# A helical minibinder against a BlaI/MecI/CopY family regulator

Our target is a BlaI/MecI/CopY family transcriptional regulator from Candidatus Dojkabacteria, or possibly one domain of it: MLGELEQKIMNVIWASNCPLKPAQVQSALCCDLAYTTVMTVMKRLTDKGLLTREKKGNTYYYFGTTAKTDYAKNHLRKLFDSLVDSYGNVAISEFVGSLKDNPKDIQKLVDYLNNQDDQS

We start from this 89-residue minibinder: SEERERILEYVDKAIEIARRKGQIAGLIALLAVILIALDEGDPELALEAAERFEAGMSPEDLEENREEFEQMRELVKALVEEKRRREAQ

This is the structural model for those sequences.
């Protein structure tokens, strides 16, 4: 999960239709934050792979590497994978049996589980 | 709707699993239900599923894995908020 300021910055980025300079992000935040504080957190987000940047003239512009919806889905998938990895596929096997009258739902879950196996 | 009834029946099974095999097994089942609902484009139903699961758990049971549950719930809420934002445009 992102920290509070990290989340606020990502929300500003995700609400924008275009890449933003750090000063524009600073201006969009409700907080009285130093420019250097905003820059430090944006660098941290870039190091985490959530932002990337392009140089246009002498200025860097930042944009998100993924859409907000893709980020949230990816993190839900990571939480699912982490719990299954810690507690084994046996924990889910009873629930899968309850889906047997719904082959579409079974296929969705099989796809999720196969992606976990592929990421081992 | 038929889709809502299906998803809520799956949640009830997740609650039953939590009671019989432990809360973490139930939470794993709940996450599967949430992923199914999200694949159908219905984050509001996914959030309802999470709320129903919480209502079926005692506070003591949920506290053991509260951090994982809260993380999941906040991510689903973000998807609901984004869907509502898109519809308002």

The site is mostly helical. Binder helix 1 lies along target E94, F95 and D105, helix 2 meets target F80, L83 and Y112, and helix 4 covers target T69, A72 and L76.

All the structures are computed, and every effect we discuss comes from a prediction model's interface score, with nothing measured. Each step alters the reference, meaning the best design so far, and is compared with it.

## Along binder helices 1 and 2

We begin with L38Y in helix 2, where the leucine only grazes target K73 and L76. The variant ranks worse. The model cannot place it with confidence, so we have no new contacts to read, though a tyrosine ring may be too bulky here.

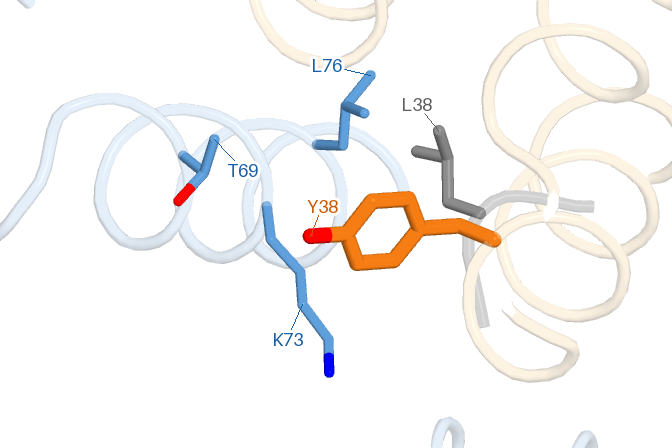
Binder change L38Y beside target T69, K73 and L76, with the old side chain gray, the new one orange and target residues blue. Throughout, dashed lines are the polar contacts of just the one model drawn; the discussion ignores those that don't recur across predictions.

Step 2 is Y10D in helix 1. The tyrosine rests against target F95, L99 and D105, and hydrogen-bonds to D105. This change is predicted to destabilize the complex. Again no reliable pose emerges, but aspartate plausibly gives up the ring's packing while bringing a negative charge toward D105.

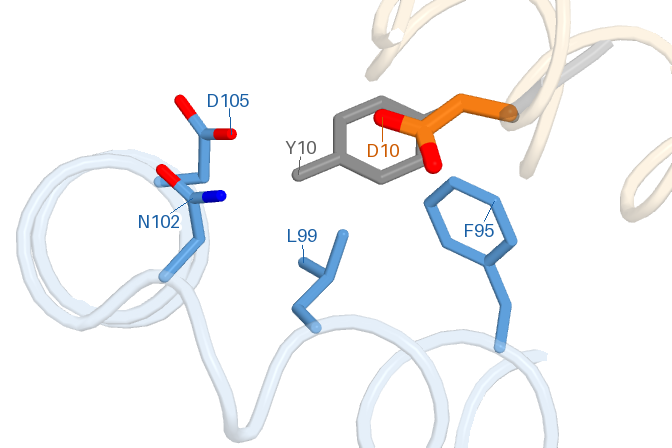
Y10D, overlaid on the reference pose, with target F95, L99, N102 and D105.

Next comes I34R, at a helix 2 isoleucine that brushes target L76. The result is inferior by the score. Its binding mode is uncertain too, so we can only suspect that a long, charged side chain sits badly beside that leucine. The starting design remains the reference.

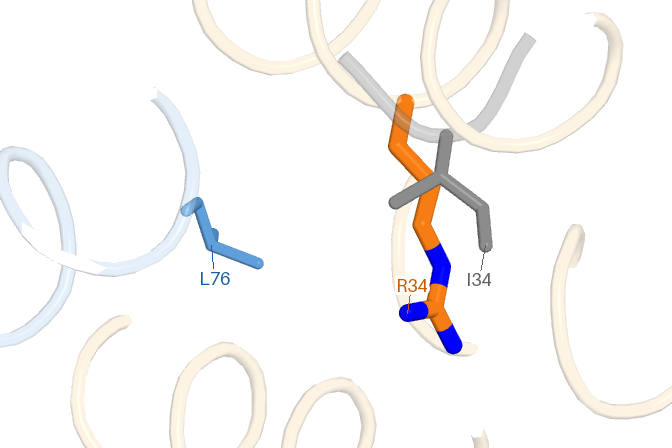
I34R beside target L76.

Step 4, K21R, replaces a helix 1 lysine that forms a salt bridge with target E94. It ranks better and becomes the reference. The arginine keeps the bridge, leans on target V90 and makes a backbone hydrogen bond with Y87, while binder L35 loses its bond to target Y112. A closer fit around Y87 may explain the gain.

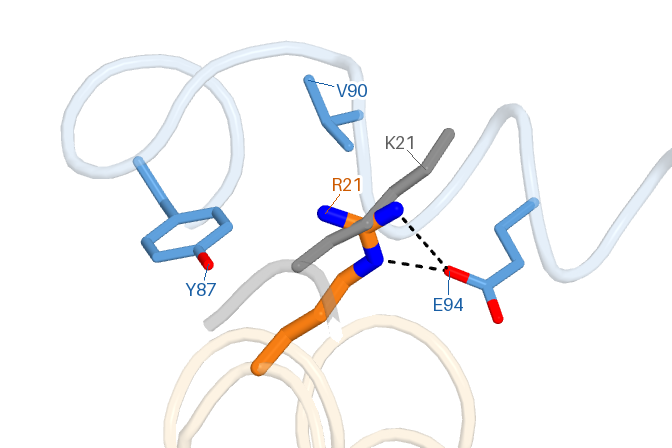
K21R with target Y87, V90 and E94.

## The patches around target W14 and Y87

In helix 4 we try A78M, where the alanine touches only target K68. This is predicted to boost binding greatly, and we carry it forward. Methionine retains K68 and reaches target W14, Y71 and A72. Its flexible, nonpolar chain probably fills an aromatic-lined space that alanine leaves empty.

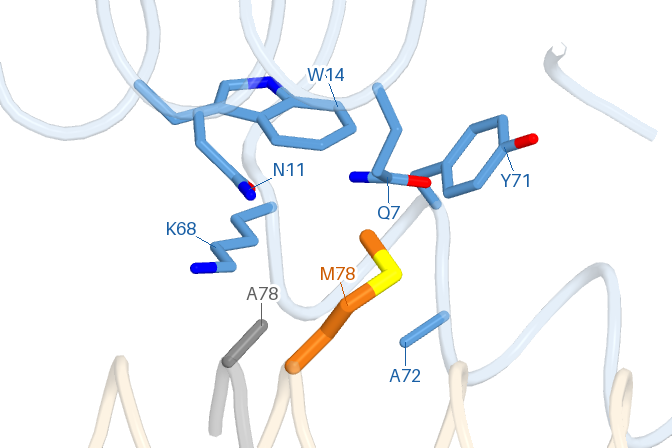
A78M among target Q7, N11, W14, K68, Y71 and A72.

Step 6 is I24L, at a helix 2 residue lying against target L83 and Y87. The score hardly moves, so isoleucine stays. Leucine meets the same partners, suggesting that the exact branching matters little.

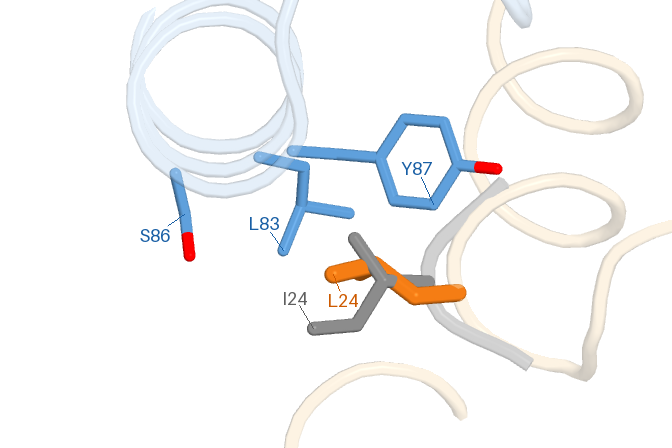
I24L with target L83, S86 and Y87.

Now consider R21L. The arginine has its salt bridge to target E94 and its backbone hydrogen bond with Y87. The variant ranks about level, and we keep arginine. Leucine preserves the backbone bond and packs against E94 in place of the bridge. So charge seems dispensable here, and the feature both residues share, the bond with Y87, may matter more.

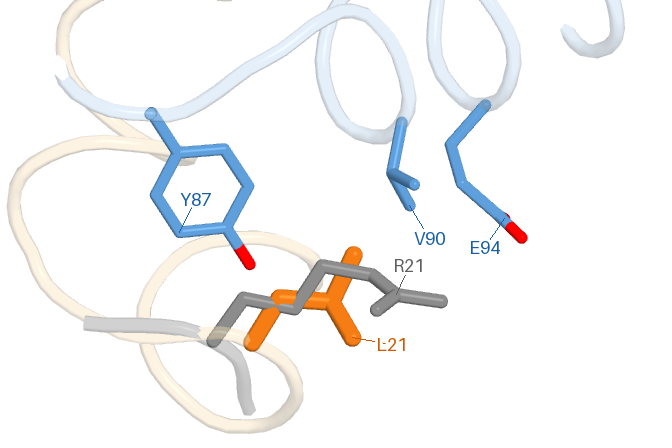
R21L with target Y87, V90 and E94.

## Helix 2 and the periphery

Step 8 combines V33T and L38A in helix 2. The valine contacts target F95, and the leucine lightly touches target L76 and Y112. Together they are predicted to stabilize the complex, and both enter the reference.

T33 now only skims F95, while A38 makes a backbone hydrogen bond with target K73. Nearby, binder D39 gains a salt bridge to K73, I34 settles against target L76, and L35 recovers its bond to Y112. A smaller residue at 38 may let the helix sit closer, which would fit the tyrosine result, but neither change is tested alone.

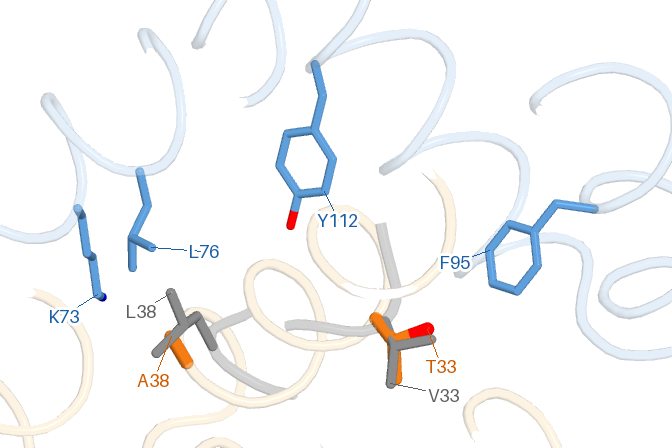
V33T and L38A with target K73, L76, F95 and Y112.

Step 9 pairs E9R in helix 1 with R86K in helix 4. The glutamate has no lasting contact with the target, and the arginine just reaches target A67. The pair is superior by the score, so both are kept. Neither new residue holds a steady contact, although binder Y10 adds one with target S98. The contacts don't really explain this gain, and we cannot assign it to either change.

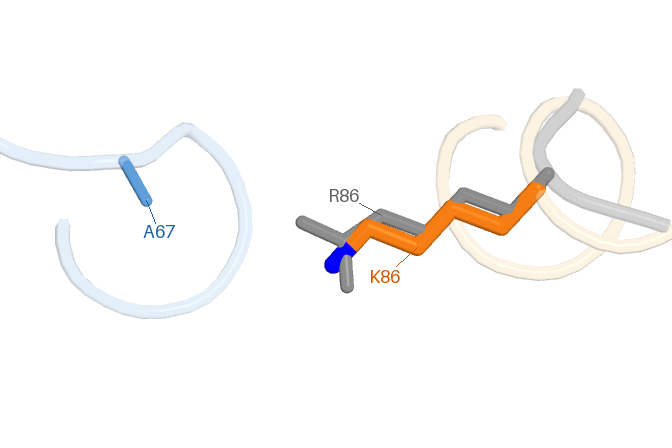
R86K near target A67.

## Around target L76 and Y112

We turn to V76I, where the binder's helix 4 valine packs against the target's L76. The ranking is essentially unchanged, and valine stays. Isoleucine touches the same leucine, so an extra carbon appears to fit without adding much.

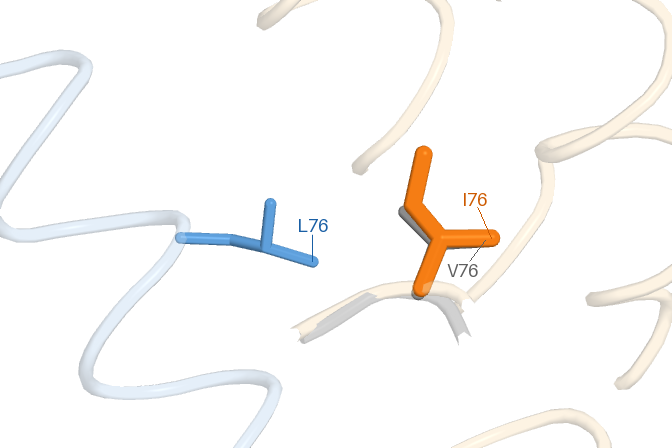
Binder V76I beside target L76.

Step 11 is D39W in helix 2. The aspartate forms a salt bridge with target K73 and a hydrogen bond with Y112. The change is predicted to diminish binding, and we drop it. Tryptophan lies against target K108 and Y112, but both polar links disappear, along with binder L35's bond to Y112. The added packing apparently cannot repay those losses.

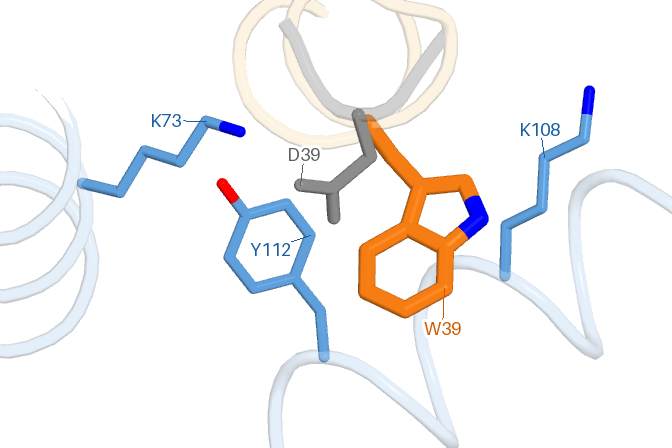
D39W with target K73, K108 and Y112.

With V76F we revisit the binder valine that contacts target L76. This design ranks far worse. Phenylalanine still touches L76, but binder I34 loses that contact and binder I36 loses target K108. Since isoleucine is tolerated, the likely trouble is a large, rigid ring displacing its neighbors.

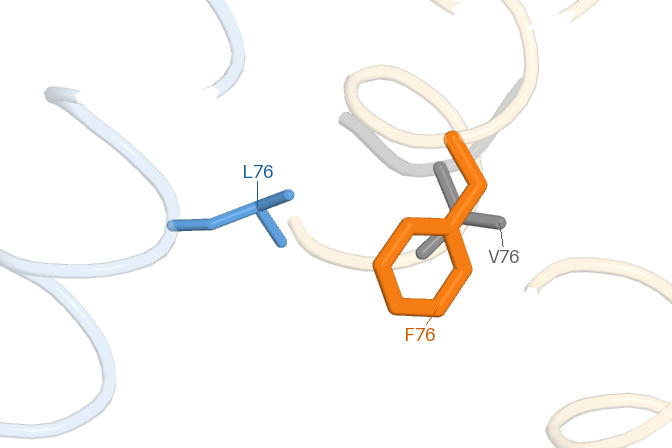
Binder V76F beside target L76.

## The flanks of the hydrophobic face

Step 13 brings K13E in helix 1 together with I24P in helix 2. The lysine rests on target S98, and the isoleucine on L83 and Y87. The score is much the same, and neither is adopted. Glutamate keeps S98, proline keeps only Y87, and helix 4 picks up some packing. Proline is often tolerated near the start of a helix, though opposing effects could be cancelling here.

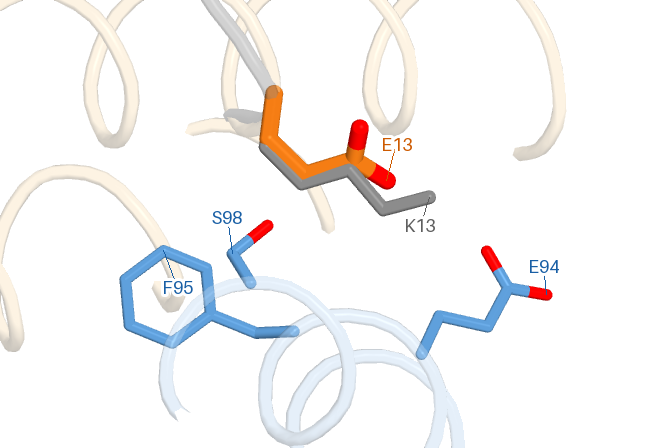
K13E with target E94, F95 and S98.

Next is L79M, at a binder helix 4 leucine contacting target T69, A72 and K73. It ranks alongside the reference, which stands. Methionine keeps those partners and adds target L76, so a further contact need not bring a predicted benefit.

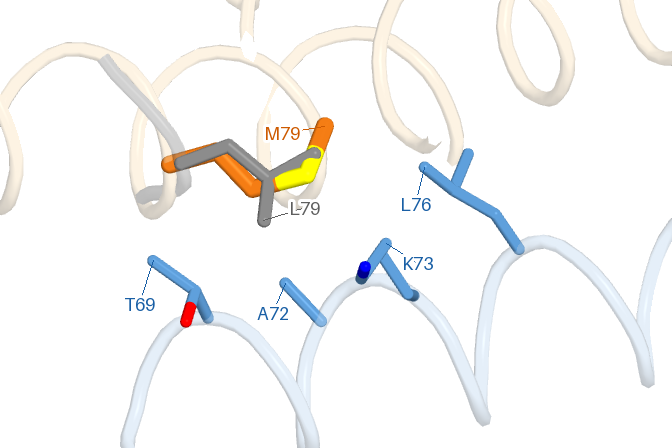
Binder L79M with target T69, A72, K73 and L76.

Step 15, I24V, shortens the side chain facing target L83 and Y87. Predicted binding holds steady, and isoleucine remains. Valine reaches both residues, reinforcing the impression that this position is permissive.

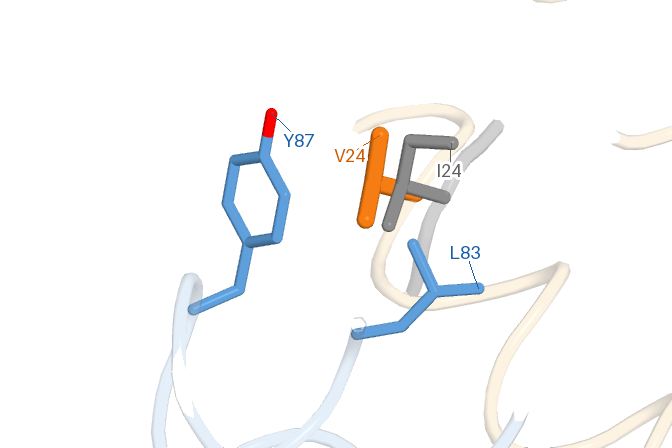
I24V with target L83 and Y87.

Step 16 is L75I, where the binder's helix 4 leucine sits against target H75 and L76. The variant is inferior by the score. Isoleucine keeps both and adds target A72, yet binder Q71 loses target M1, binder V76 loses target L76, and R21 loses V90. Branching next to the backbone may shift how the helix sits.

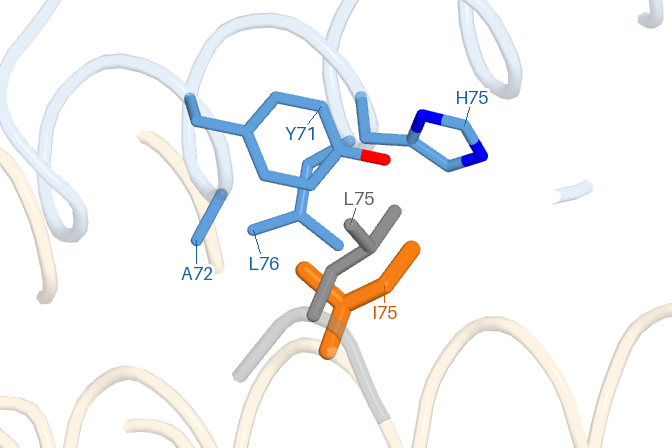
Binder L75I with target Y71, A72, H75 and L76.

## What this target wants from a binder

The best design is the one from step 9, carrying E9R, K21R, V33T, L38A, A78M and R86K. It ranks far better than the start, and its interface is predicted with confidence.

Its sequence is: SEERERILRYVDKAIEIARRRGQIAGLIALLATILIAADEGDPELALEAAERFEAGMSPEDLEENREEFEQMRELVKMLVEEKRRKEAQ

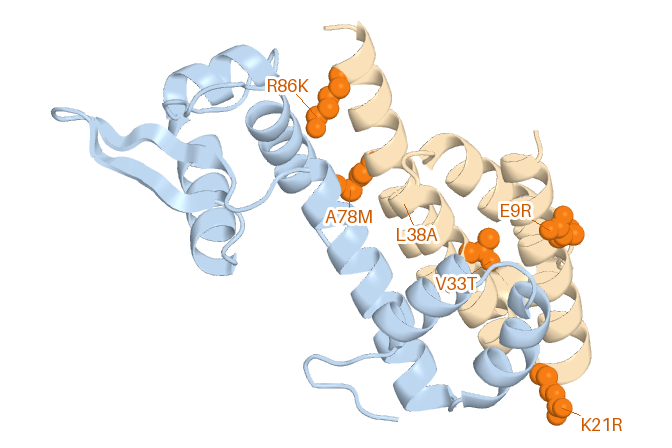
The whole final complex, with the target pale blue, the binder pale orange and side chains that differ from the start as orange spheres.

The predictions favor a nonpolar center with polar links around it. Binder I28, L31, A32 and L35 cover the target surface around F80, L83 and F95, although these positions are never varied. On one side, binder Y10 combines ring packing with hydrogen bonding. On the other, the largest predicted gain comes from methionine at binder position 78, reaching target W14 and Y71.

Among the other binder positions, the predictions prefer aspartate at 39 for target K73 and Y112, leucine at 75, and valine or isoleucine at 76. Arginine or leucine serves at 21, while 24 and 79 accept similar nonpolar residues. Alanine at 38 is favored in combination with threonine at 33.

What the predictions discourage is a bulky ring at binder positions 38, 39 or 76, aspartate at 10, arginine at 34 and isoleucine at 75. They favor added size where there seems to be room, as beside target W14, and compact nonpolar side chains around target L76.